# Antibody Fv variants against an AMIN domain-containing protein

The target is an AMIN domain-containing protein from unclassified Candidatus Rokubacteria, possibly a single domain of it.

Target sequence: MAYKSFALDKPSRVVVDFERAQLAMADDDTIEVGNAILRRIRSSQSSPTSVRVVLDLARPRPFWIEPQAEGVVIHLGAARRP

Starting Fv, numbered sequentially along each chain: VH: EVKLEESGGGLVQPGGSMKLSCAASGFTFSEKFMDWVRQSPEKGLEWVAEIRNKQNNYAIHYAESVKGRFTVSRDDSKSSVYLQMNSLRAEDTGIYYCSGGSLLYWGQGTLVTVSA VL: QVVLTQSPGIMSASPGEKVTITCSASSSLSYIYWFQQKPGTSPKLWIYSTSSRVSGVPARFRGSGSGTSYSLTISRMEAEDAATYYCQQSQKLPLTFGGGTKLEIK

Backbone model:
Amino acid sequence: MAYKSFALDKPSRVVVDFERAQLAMADDDTIEVGNAILRRIRSSQSSPTSVRVVLDLARPRPFWIEPQAEGVVIHLGAARRP
Amino acid sequence: EVKLEESGGGLVQPGGSMKLSCAASGFTFSEKFMDWVRQSPEKGLEWVAEIRNKQNNYAIHYAESVKGRFTVSRDDSKSSVYLQMNSLRAEDTGIYYCSGGSLLYWGQGTLVTVSA
Amino acid sequence: QVVLTQSPGIMSASPGEKVTITCSASSSLSYIYWFQQKPGTSPKLWIYSTSSRVSGVPARFRGSGSGTSYSLTISRMEAEDAATYYCQQSQKLPLTFGGGTKLEIK
């Protein structure tokens, strides 16, 4: 799956944009998480053919993205890939 | 306002070469996949090639019918995508569209005619 | 590759008639797109995510379906709806289009 990612400050968040993608749900979605790392996950159909996922962080954190055959795994925390 | 403008089409003999260009504006070009799609009365709409963005290592895919003969490229600094067409055949005749954002945005097309 | 077969290839409809265009996929898909094309113009994305209308598309257009069977319905034909409609899939490479359905007004 094709993506672009970047981090923003104030508030701390990770943005992942997926090209050639559709949300499974009819509308934008918010998943409240509320743990020490991640406050919530927001998703929207940002264009008819693209999706934006936003991870609202509890505080600034490094991240990296592991590509998969059918998607991505987003790793939040101090570690880069070993 | 999104604009995609193809150029470079025309008449060419079988076995010849031609390079199409597409200039884009009105969207963040470097973040989008770009595609070439052609249209003919015989085959309808036919996807030709895709070139992905920098974050996806500019990965390229071709339709089997053009693989080895066509080369897609892009220049993000000029917001442009190109299609180099070699060893052209009569069946390559058609209107060639530049498309962006995974077939969301389309240009007006440029006509390529391959005829002796 | 995923072959998309549209039916009918051509049809005519009078103003106010209900129109249904079908698209059959050779393998299961999660969603499809529909494009509208009028003579002398490029295709326009019309329906995405199987059933979602692009901004500006009249509410009389409804897309539906799942798996290998999809349809585009116009509840009441208008003269401006005369065009060629294509289904299209972007889940599997190569990207593929249906053969098109030419819809004419009587």
């Amino acid at each position: 799956m094709a993506y672009k990612s970047f981090a923003l400050d104030k508030p701390s968040r990770v943005v992942v944009d997926f090209e050639r993608a559709q949300l499974a749900m009819a509308d934008d979605d918010t998943i409240e998480v509320g743990n020490a790392i991640l406050r919530r996950i927001r998703s929207s159909q940002s264009s008819p053919t693209s999706v934006r996922v936003v991870l609202d962080l509890a505080r600034p954190r490094p991240f990296w993205i592991e590509p998969q055959a059918e998607g991505v795994v987003i790793h939040l925390g101090a570690a880069r890939r070993p | 306002e999104v604009k995609l403008e193809e150029s470079g089409g025309g008449l060419v003999q079988p076995g010849g070469s031609m390079k199409l260009s597409c200039a884009a504006s009105g969207f963040t070009f470097s973040e989008k996949f770009m595609d070439w799609v052609r249209q003919s009365p015989e085959k309808g709409l036919e996807w030709v090639a895709e070139i992905r963005n920098k974050q996806n290592n500019y990965a390229i895919h071709y339709a089997e019918s053009v693989k080895g003969r066509f080369t897609v490229s892009r220049d993000d600094s000029k917001s442009s995508v190109y299609l180099q067409m070699n060893s052209l055949r009569a069946e390559d005749t058609g209107i060639y569209y530049c498309s962006g954002g995974s077939l969301l945005y389309w240009g007006q097309g440029t006509l390529v005619t391959v005829s002796a | 590759q995923v072959v998309l077969t549209q039916s009918p290839g051509i049809m005519s409809a009078s103003p106010g008639e209900k129109v249904t265009i079908t698209c059959s996929a050779s393998s299961s898909l999660s969603y499809i797109y529909w494009f509208q094309q009028k003579p002398g113009t490029s295709p326009k994305l019309w329906i995405y995510s199987t059933s979602s209308r692009v901004s500006g598309v009249p509410a009389r257009f409804r897309g539906s379906g799942s798996g290998t069977s999809y349809s585009l319905t116009i509840s009441r034909m208008e003269a401006e709806d005369a065009a060629t409609y294509y289904c299209q899939q972007s889940q599997k490479l190569p990207l593929t289009f249906g053969g098109g359905t030419k819809l004419e007004i009587k």

All structures and outcomes here are computed predictions, and none has been confirmed by experiment.

Variant 1. Consequence of VH S102→T and VH L104→G: weaker predicted binding. Both edits sit in CDR-H3, where threonine adds a methyl branch and glycine removes a hydrophobic side chain. Neither the starting design nor the variant is placed reliably on the target, so contacts cannot explain the difference. The starting sequence remains the working design.

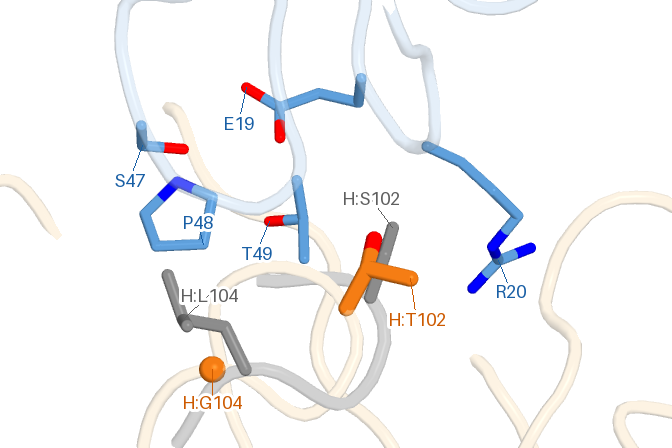
VH S102→T and VH L104→G near target E19, R20, S47, P48 and T49, with old side chains in gray, new ones in orange and target residues in blue. In every panel, a dashed line is a polar contact in that particular model; the description keeps to bonds found in a majority of the models.

Variant 2. The model suggests that VH G101→R leaves affinity for the target lower than before. The edit puts a long, positively charged side chain at a CDR-H3 position that had none. The placement of the Fv is still uncertain, and no partner or clash can be assigned to the arginine. VH G101 stays.

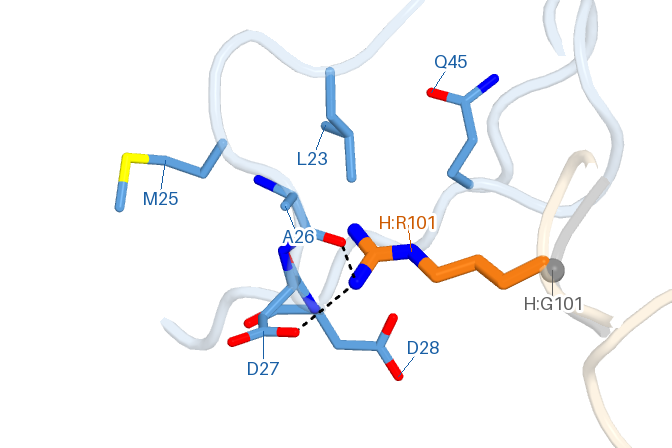
VH G101→R near target M25, A26, D27, D28 and Q45, with the old binder laid onto the new pose.

Variant 3. With VH S102→K, the predicted affinity of the Fv for the target falls. A short hydroxyl side chain in CDR-H3 gives way to a flexible, positive one. As with threonine at this position, there is no dependable model of the complex from which to read a cause. The edit is dropped.

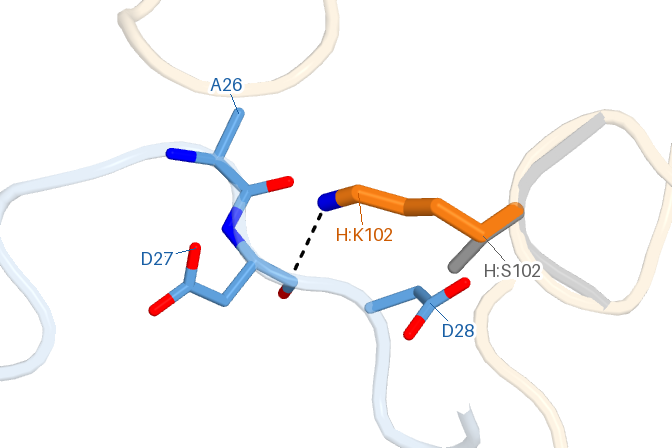
VH S102→K near target A26, D27 and D28, with the old binder laid onto the new pose.

Variant 4. Introduced into the working design, VH D35→R and VL S90→N are predicted to impair binding. The first reverses a charge in CDR-H1, and the second places a larger polar group in CDR-L3. The binding mode remains unresolved, and the loss cannot be divided between the edits. Neither is kept.

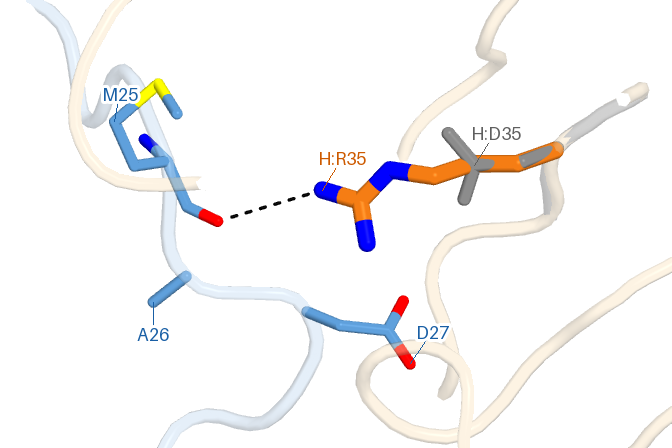
VH D35→R near target M25, A26 and D27, with the old binder laid onto the new pose.

Variant 5. Change: VH N56→K. Expected effect on the Fv's hold on the target: looser. In CDR-H2, an amide that can both donate and accept hydrogen bonds becomes a longer side chain that can only donate. Whether that matters is unclear, since the Fv has no settled position with either residue. VH N56 is retained.

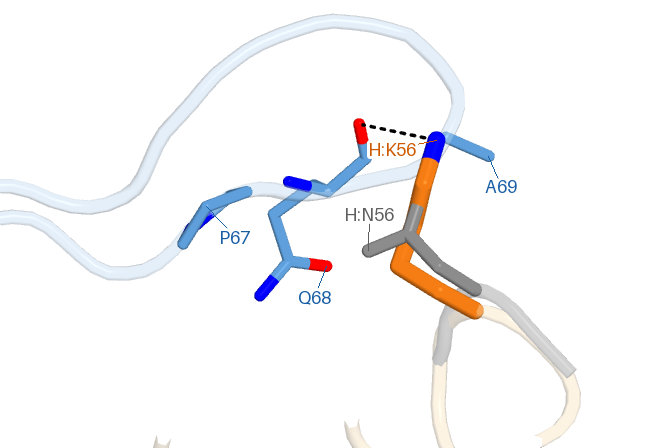
VH N56→K near target P67, Q68 and A69, with the old binder laid onto the new pose.

Variant 6. The VL L95→R variant is predicted to lose affinity for the target. It replaces a hydrophobic CDR-L3 residue with a charged one, again without a trustworthy interface to account for the result. The working design is still the starting sequence.

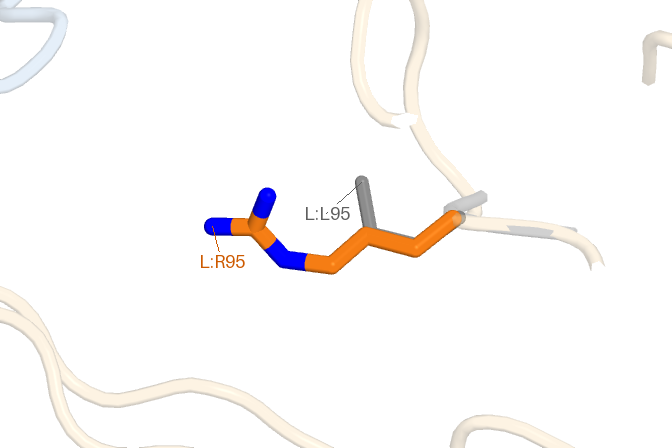
VL L95→R, with the old binder laid onto the new pose and no target residue close enough to draw.

Variant 7. Consequence of VH D35→S and VL Y48→D: reduced binding in the prediction. The edits remove an acid from CDR-H1 and put one in place of an aromatic ring in the VL framework. The docking is too uncertain to show what either does, and both are discarded.

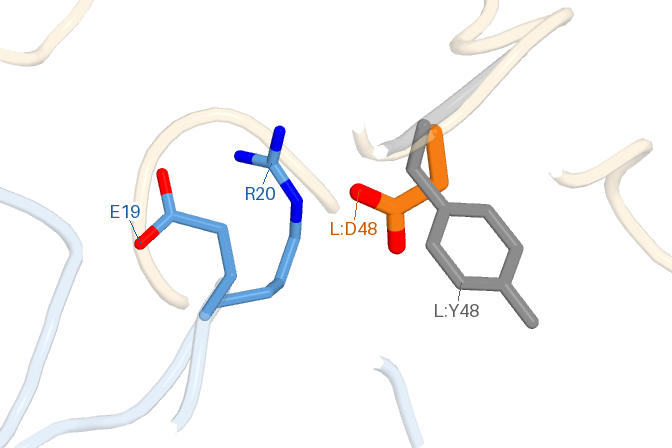
VL Y48→D near target E19 and R20, with the old binder laid onto the new pose.

Variant 8. The model suggests that VH G101→H leaves affinity higher than before. The Fv now takes up a well-defined position on the target. The histidine hydrogen-bonds to target E19 and S47 and rests against E19, while its backbone forms a hydrogen bond with target T49. A compact ring able to donate and accept hydrogen bonds plausibly suits these polar strand residues. Simply filling the space left by glycine seems insufficient, because arginine did not help here. VH H101 enters the working design.

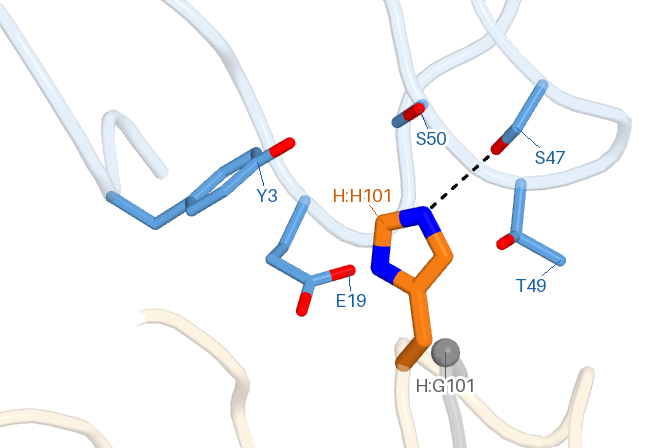
VH G101→H with target Y3, E19, S47, T49 and S50.

Variant 9. With VH K32→R and VH F33→L, both in CDR-H1, predicted affinity rises. The lysine lay against target Y3, whereas the arginine forms a salt bridge with target E19. The phenylalanine touched target M1, Y3 and E19. The smaller leucine sits against E19 and R20 and keeps the backbone hydrogen bond to E19.

The neighbors adjust as well. VH R52 comes to rest on target A2, and VH N56 moves its hydrogen bond from the backbone of target A2 to that of Y3, against which it also packs. VH H101 and S102 give up their hydrogen bonds to target E19. A charged partner may serve that glutamate better than neutral donors do, but the leucine could contribute too, and the effects are not separated. Both edits are carried forward.

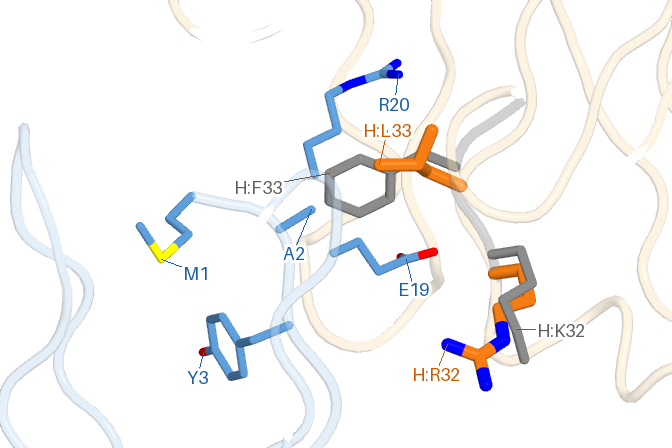
VH K32→R and VH F33→L with target M1, A2, Y3, E19 and R20.

Variant 10. Swapped into the working design, VH E31→D boosts computed binding. Either acid at this CDR-H1 position lies against target K4 and forms a salt bridge with it, so the contacts alone do not explain the gain. Aspartate is shorter by a methylene group and may hold the same charge pair with less flexibility to lose. The working design takes VH D31.

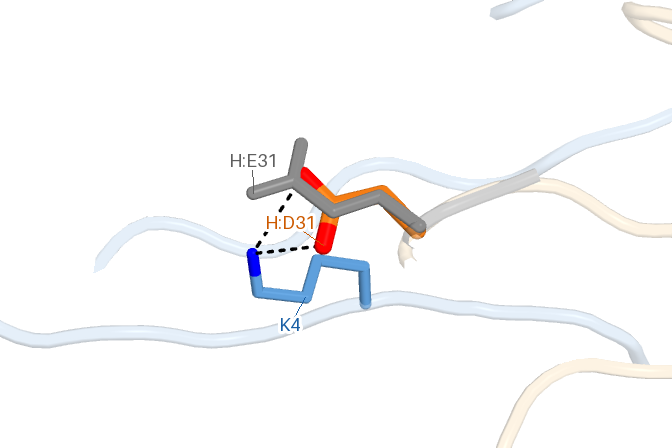
VH E31→D with target K4.

Variant 11. Change: VH L33→F with VH R52→G. Predicted effect on the Fv's hold: much looser. The phenylalanine keeps the backbone hydrogen bond to target E19, but packs against A2 and E19 where leucine covered E19 and R20. Glycine in CDR-H2 makes no lasting contact, so the packing of VH R52 on target A2 is gone. VH S102 regains its hydrogen bond to target E19, while VH D35 loses a salt bridge to target R20.

Poorer engagement of target R20 is a plausible cause, as is the removal of a large CDR-H2 side chain. The variant cannot distinguish them, and VH L33 and R52 both stay.

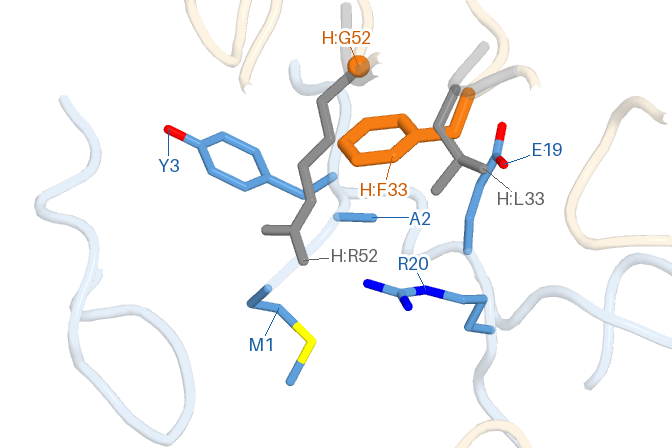
VH L33→F and VH R52→G with target M1, A2, Y3, E19 and R20.

Variant 12. The variant carrying VH D31→S and VL L95→Y is expected to lose a great deal of affinity. Serine only grazes target K4 and E19, and the salt bridge to K4 disappears. VH R32 now lies close to that lysine, positive charge beside positive charge. In CDR-L3, tyrosine packs against target R20 as leucine did.

Elsewhere, VL S90 gains a hydrogen bond to target R20 and VH N56 touches target A2, while VH H101 stops packing on target S47. The acid at VH 31 probably both binds target K4 and offsets the charge of VH R32, although a cost from the bulkier tyrosine cannot be excluded. The working design is unchanged.

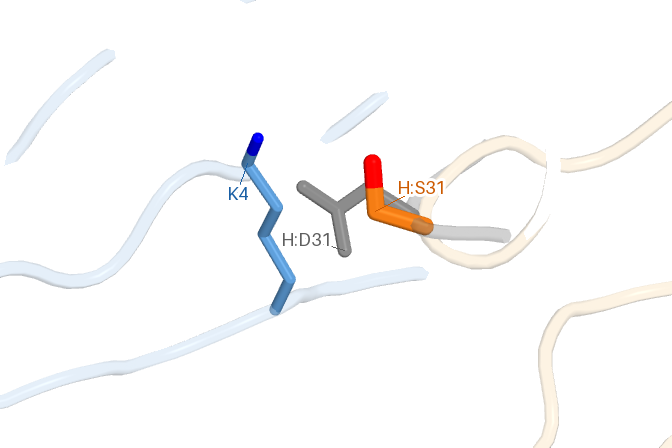
VH D31→S with target K4.

Variant 13. Consequence of VL Y33→R: sharply weakened binding in the model. This CDR-L1 tyrosine hydrogen-bonds to target Q22 and lies against Q22 and T49. With arginine in its place, the Fv no longer has a reliable position on the target. The edit is made alone, so the loss belongs to this position. A rigid ring with a hydroxyl likely fits these neutral loop residues in a way that a flexible, charged chain cannot. VL Y33 is kept.

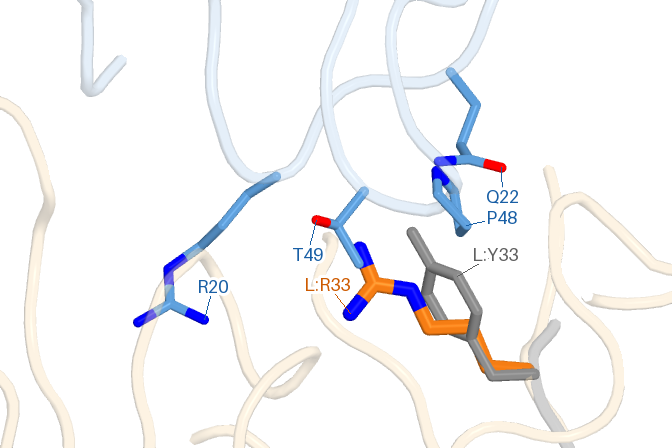
VL Y33→R with target R20, Q22, P48 and T49.

Variant 14. The model suggests that VH Q55→E and VL S49→G together leave affinity higher than before. In CDR-H2, glutamate does what glutamine did: it lies along target Y3, K4 and S5 and hydrogen-bonds to both the backbone and the side chain of S5. In CDR-L2, glycine gives up the serine's hydrogen bond and packing with target Q22, which it now only brushes.

No new contact accounts for the improvement. The added negative charge may be favorable near target K4, though no salt bridge appears, or glycine may give the loop room beside target Q22. Both edits join the working design, with the credit unresolved.

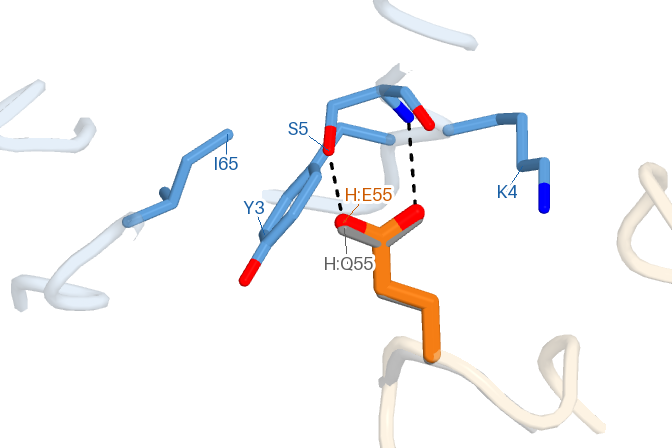
VH Q55→E with target Y3, K4, S5 and I65.

Variant 15. With VH E55→N and VL Y48→M, predicted affinity falls steeply. Asparagine still contacts target Y3 and K4 and bonds to the backbone of S5, but loses the packing on S5 and the hydrogen bond to its side chain. Methionine in the VL framework rests on target P48, as tyrosine did. VH N56 picks up contacts with the backbone of target M1 and with A2, and VH H101 bonds to target E19 again, without making up the loss.

Glutamine and glutamate both reach the side chain of target S5, so asparagine may simply be too short. Aromatic rings also stack well on proline, and losing the tyrosine could matter as much. Neither edit is adopted.

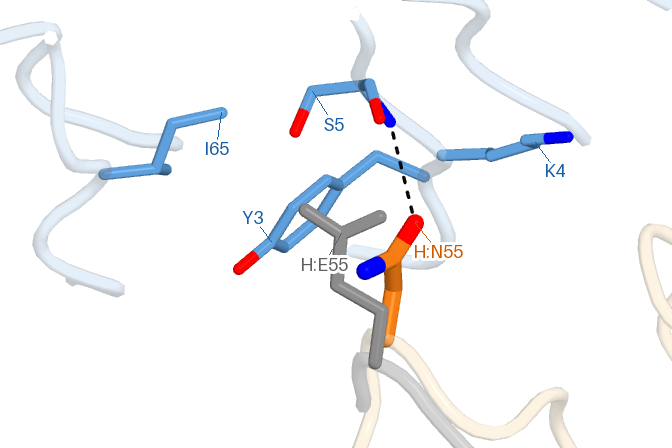
VH E55→N with target Y3, K4, S5 and I65.

Variant 16. Put into the working design, VH D31→E and VH L33→F greatly impair predicted binding. Both restore starting residues in CDR-H1. Glutamate keeps the salt bridge to target K4, while phenylalanine again trades contact with target R20 for A2. VH R52 leaves target A2 and ends up near the like charge of target R20. VH E55 no longer packs on target S5, nor VH N56 on target Y3, although VH H101 and S102 recover hydrogen bonds to target E19.

Variant 10 already favors aspartate at VH 31. The larger ring at VH 33 may add to the cost by displacing CDR-H2, but it is never tested alone. Both edits are rejected.

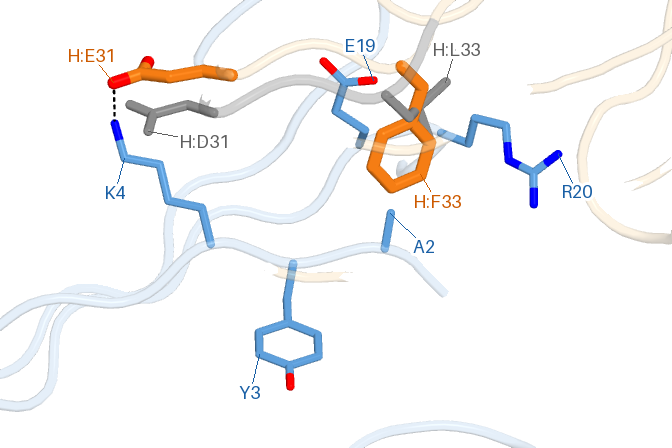
VH D31→E and VH L33→F with target A2, Y3, K4, E19 and R20.

The best design overall is variant 14, which carries VH E31→D, K32→R, F33→L, Q55→E and G101→H, together with VL S49→G. It is predicted to bind far better than the starting Fv, and its interface is modelled with confidence.

Final sequence: VH: EVKLEESGGGLVQPGGSMKLSCAASGFTFSDRLMDWVRQSPEKGLEWVAEIRNKENNYAIHYAESVKGRFTVSRDDSKSSVYLQMNSLRAEDTGIYYCSGHSLLYWGQGTLVTVSA VL: QVVLTQSPGIMSASPGEKVTITCSASSSLSYIYWFQQKPGTSPKLWIYGTSSRVSGVPARFRGSGSGTSYSLTISRMEAEDAATYYCQQSQKLPLTFGGGTKLEIK

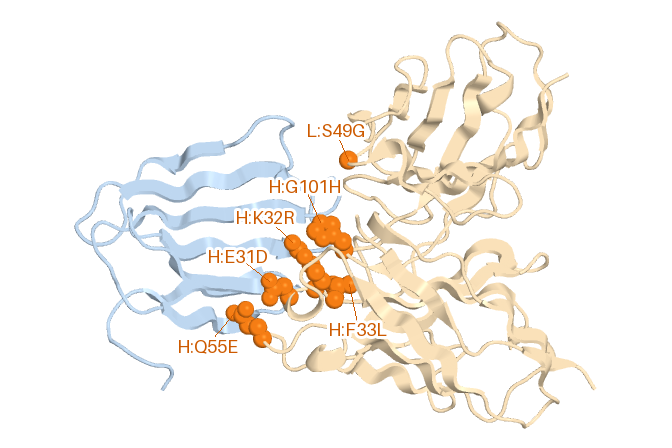
The whole final complex, with the target in pale blue, the Fv in pale orange and side chains that differ from the start as orange spheres.

The predictions favor a binder that matches the charges of target K4, E19 and R20. That means an acid at VH 31 for K4, preferably aspartate, and arginine at VH 32 for E19, with leucine beside it at VH 33. Target R20 forms salt bridges with VH D35 and E50, is flanked by VH L33, VH S102, VL S90 and VL L95, and offers its backbone to VH S102 and VL Y31.

Around these charges, the favored side chains provide hydrogen bonds and close packing. Histidine at VH 101 engages target S47 and T49, and tyrosine at VL 33 covers target Q22 and T49; these positions, with VH 31, have the clearest support from single edits. Along the target's N-terminal segment, VH R52 rests on A2, VH N53 and N56 bond to the backbone of Y3, and VH 55 appears to need a polar side chain long enough to reach S5. VH L104 and VL Y48 supply nonpolar surface for target P48.

The predictions disfavor arginine at VH 101 or VL 33. Less certainly, because the edits come in pairs, they argue against removing the acid at VH 31, returning phenylalanine to VH 33, shortening VH 52 or VH 55, and replacing VL Y48 or VL L95. Extra hydrogen bonds from CDR-H3 to target E19 are a poor guide on their own, since they reappear in several variants that are predicted to bind much more weakly.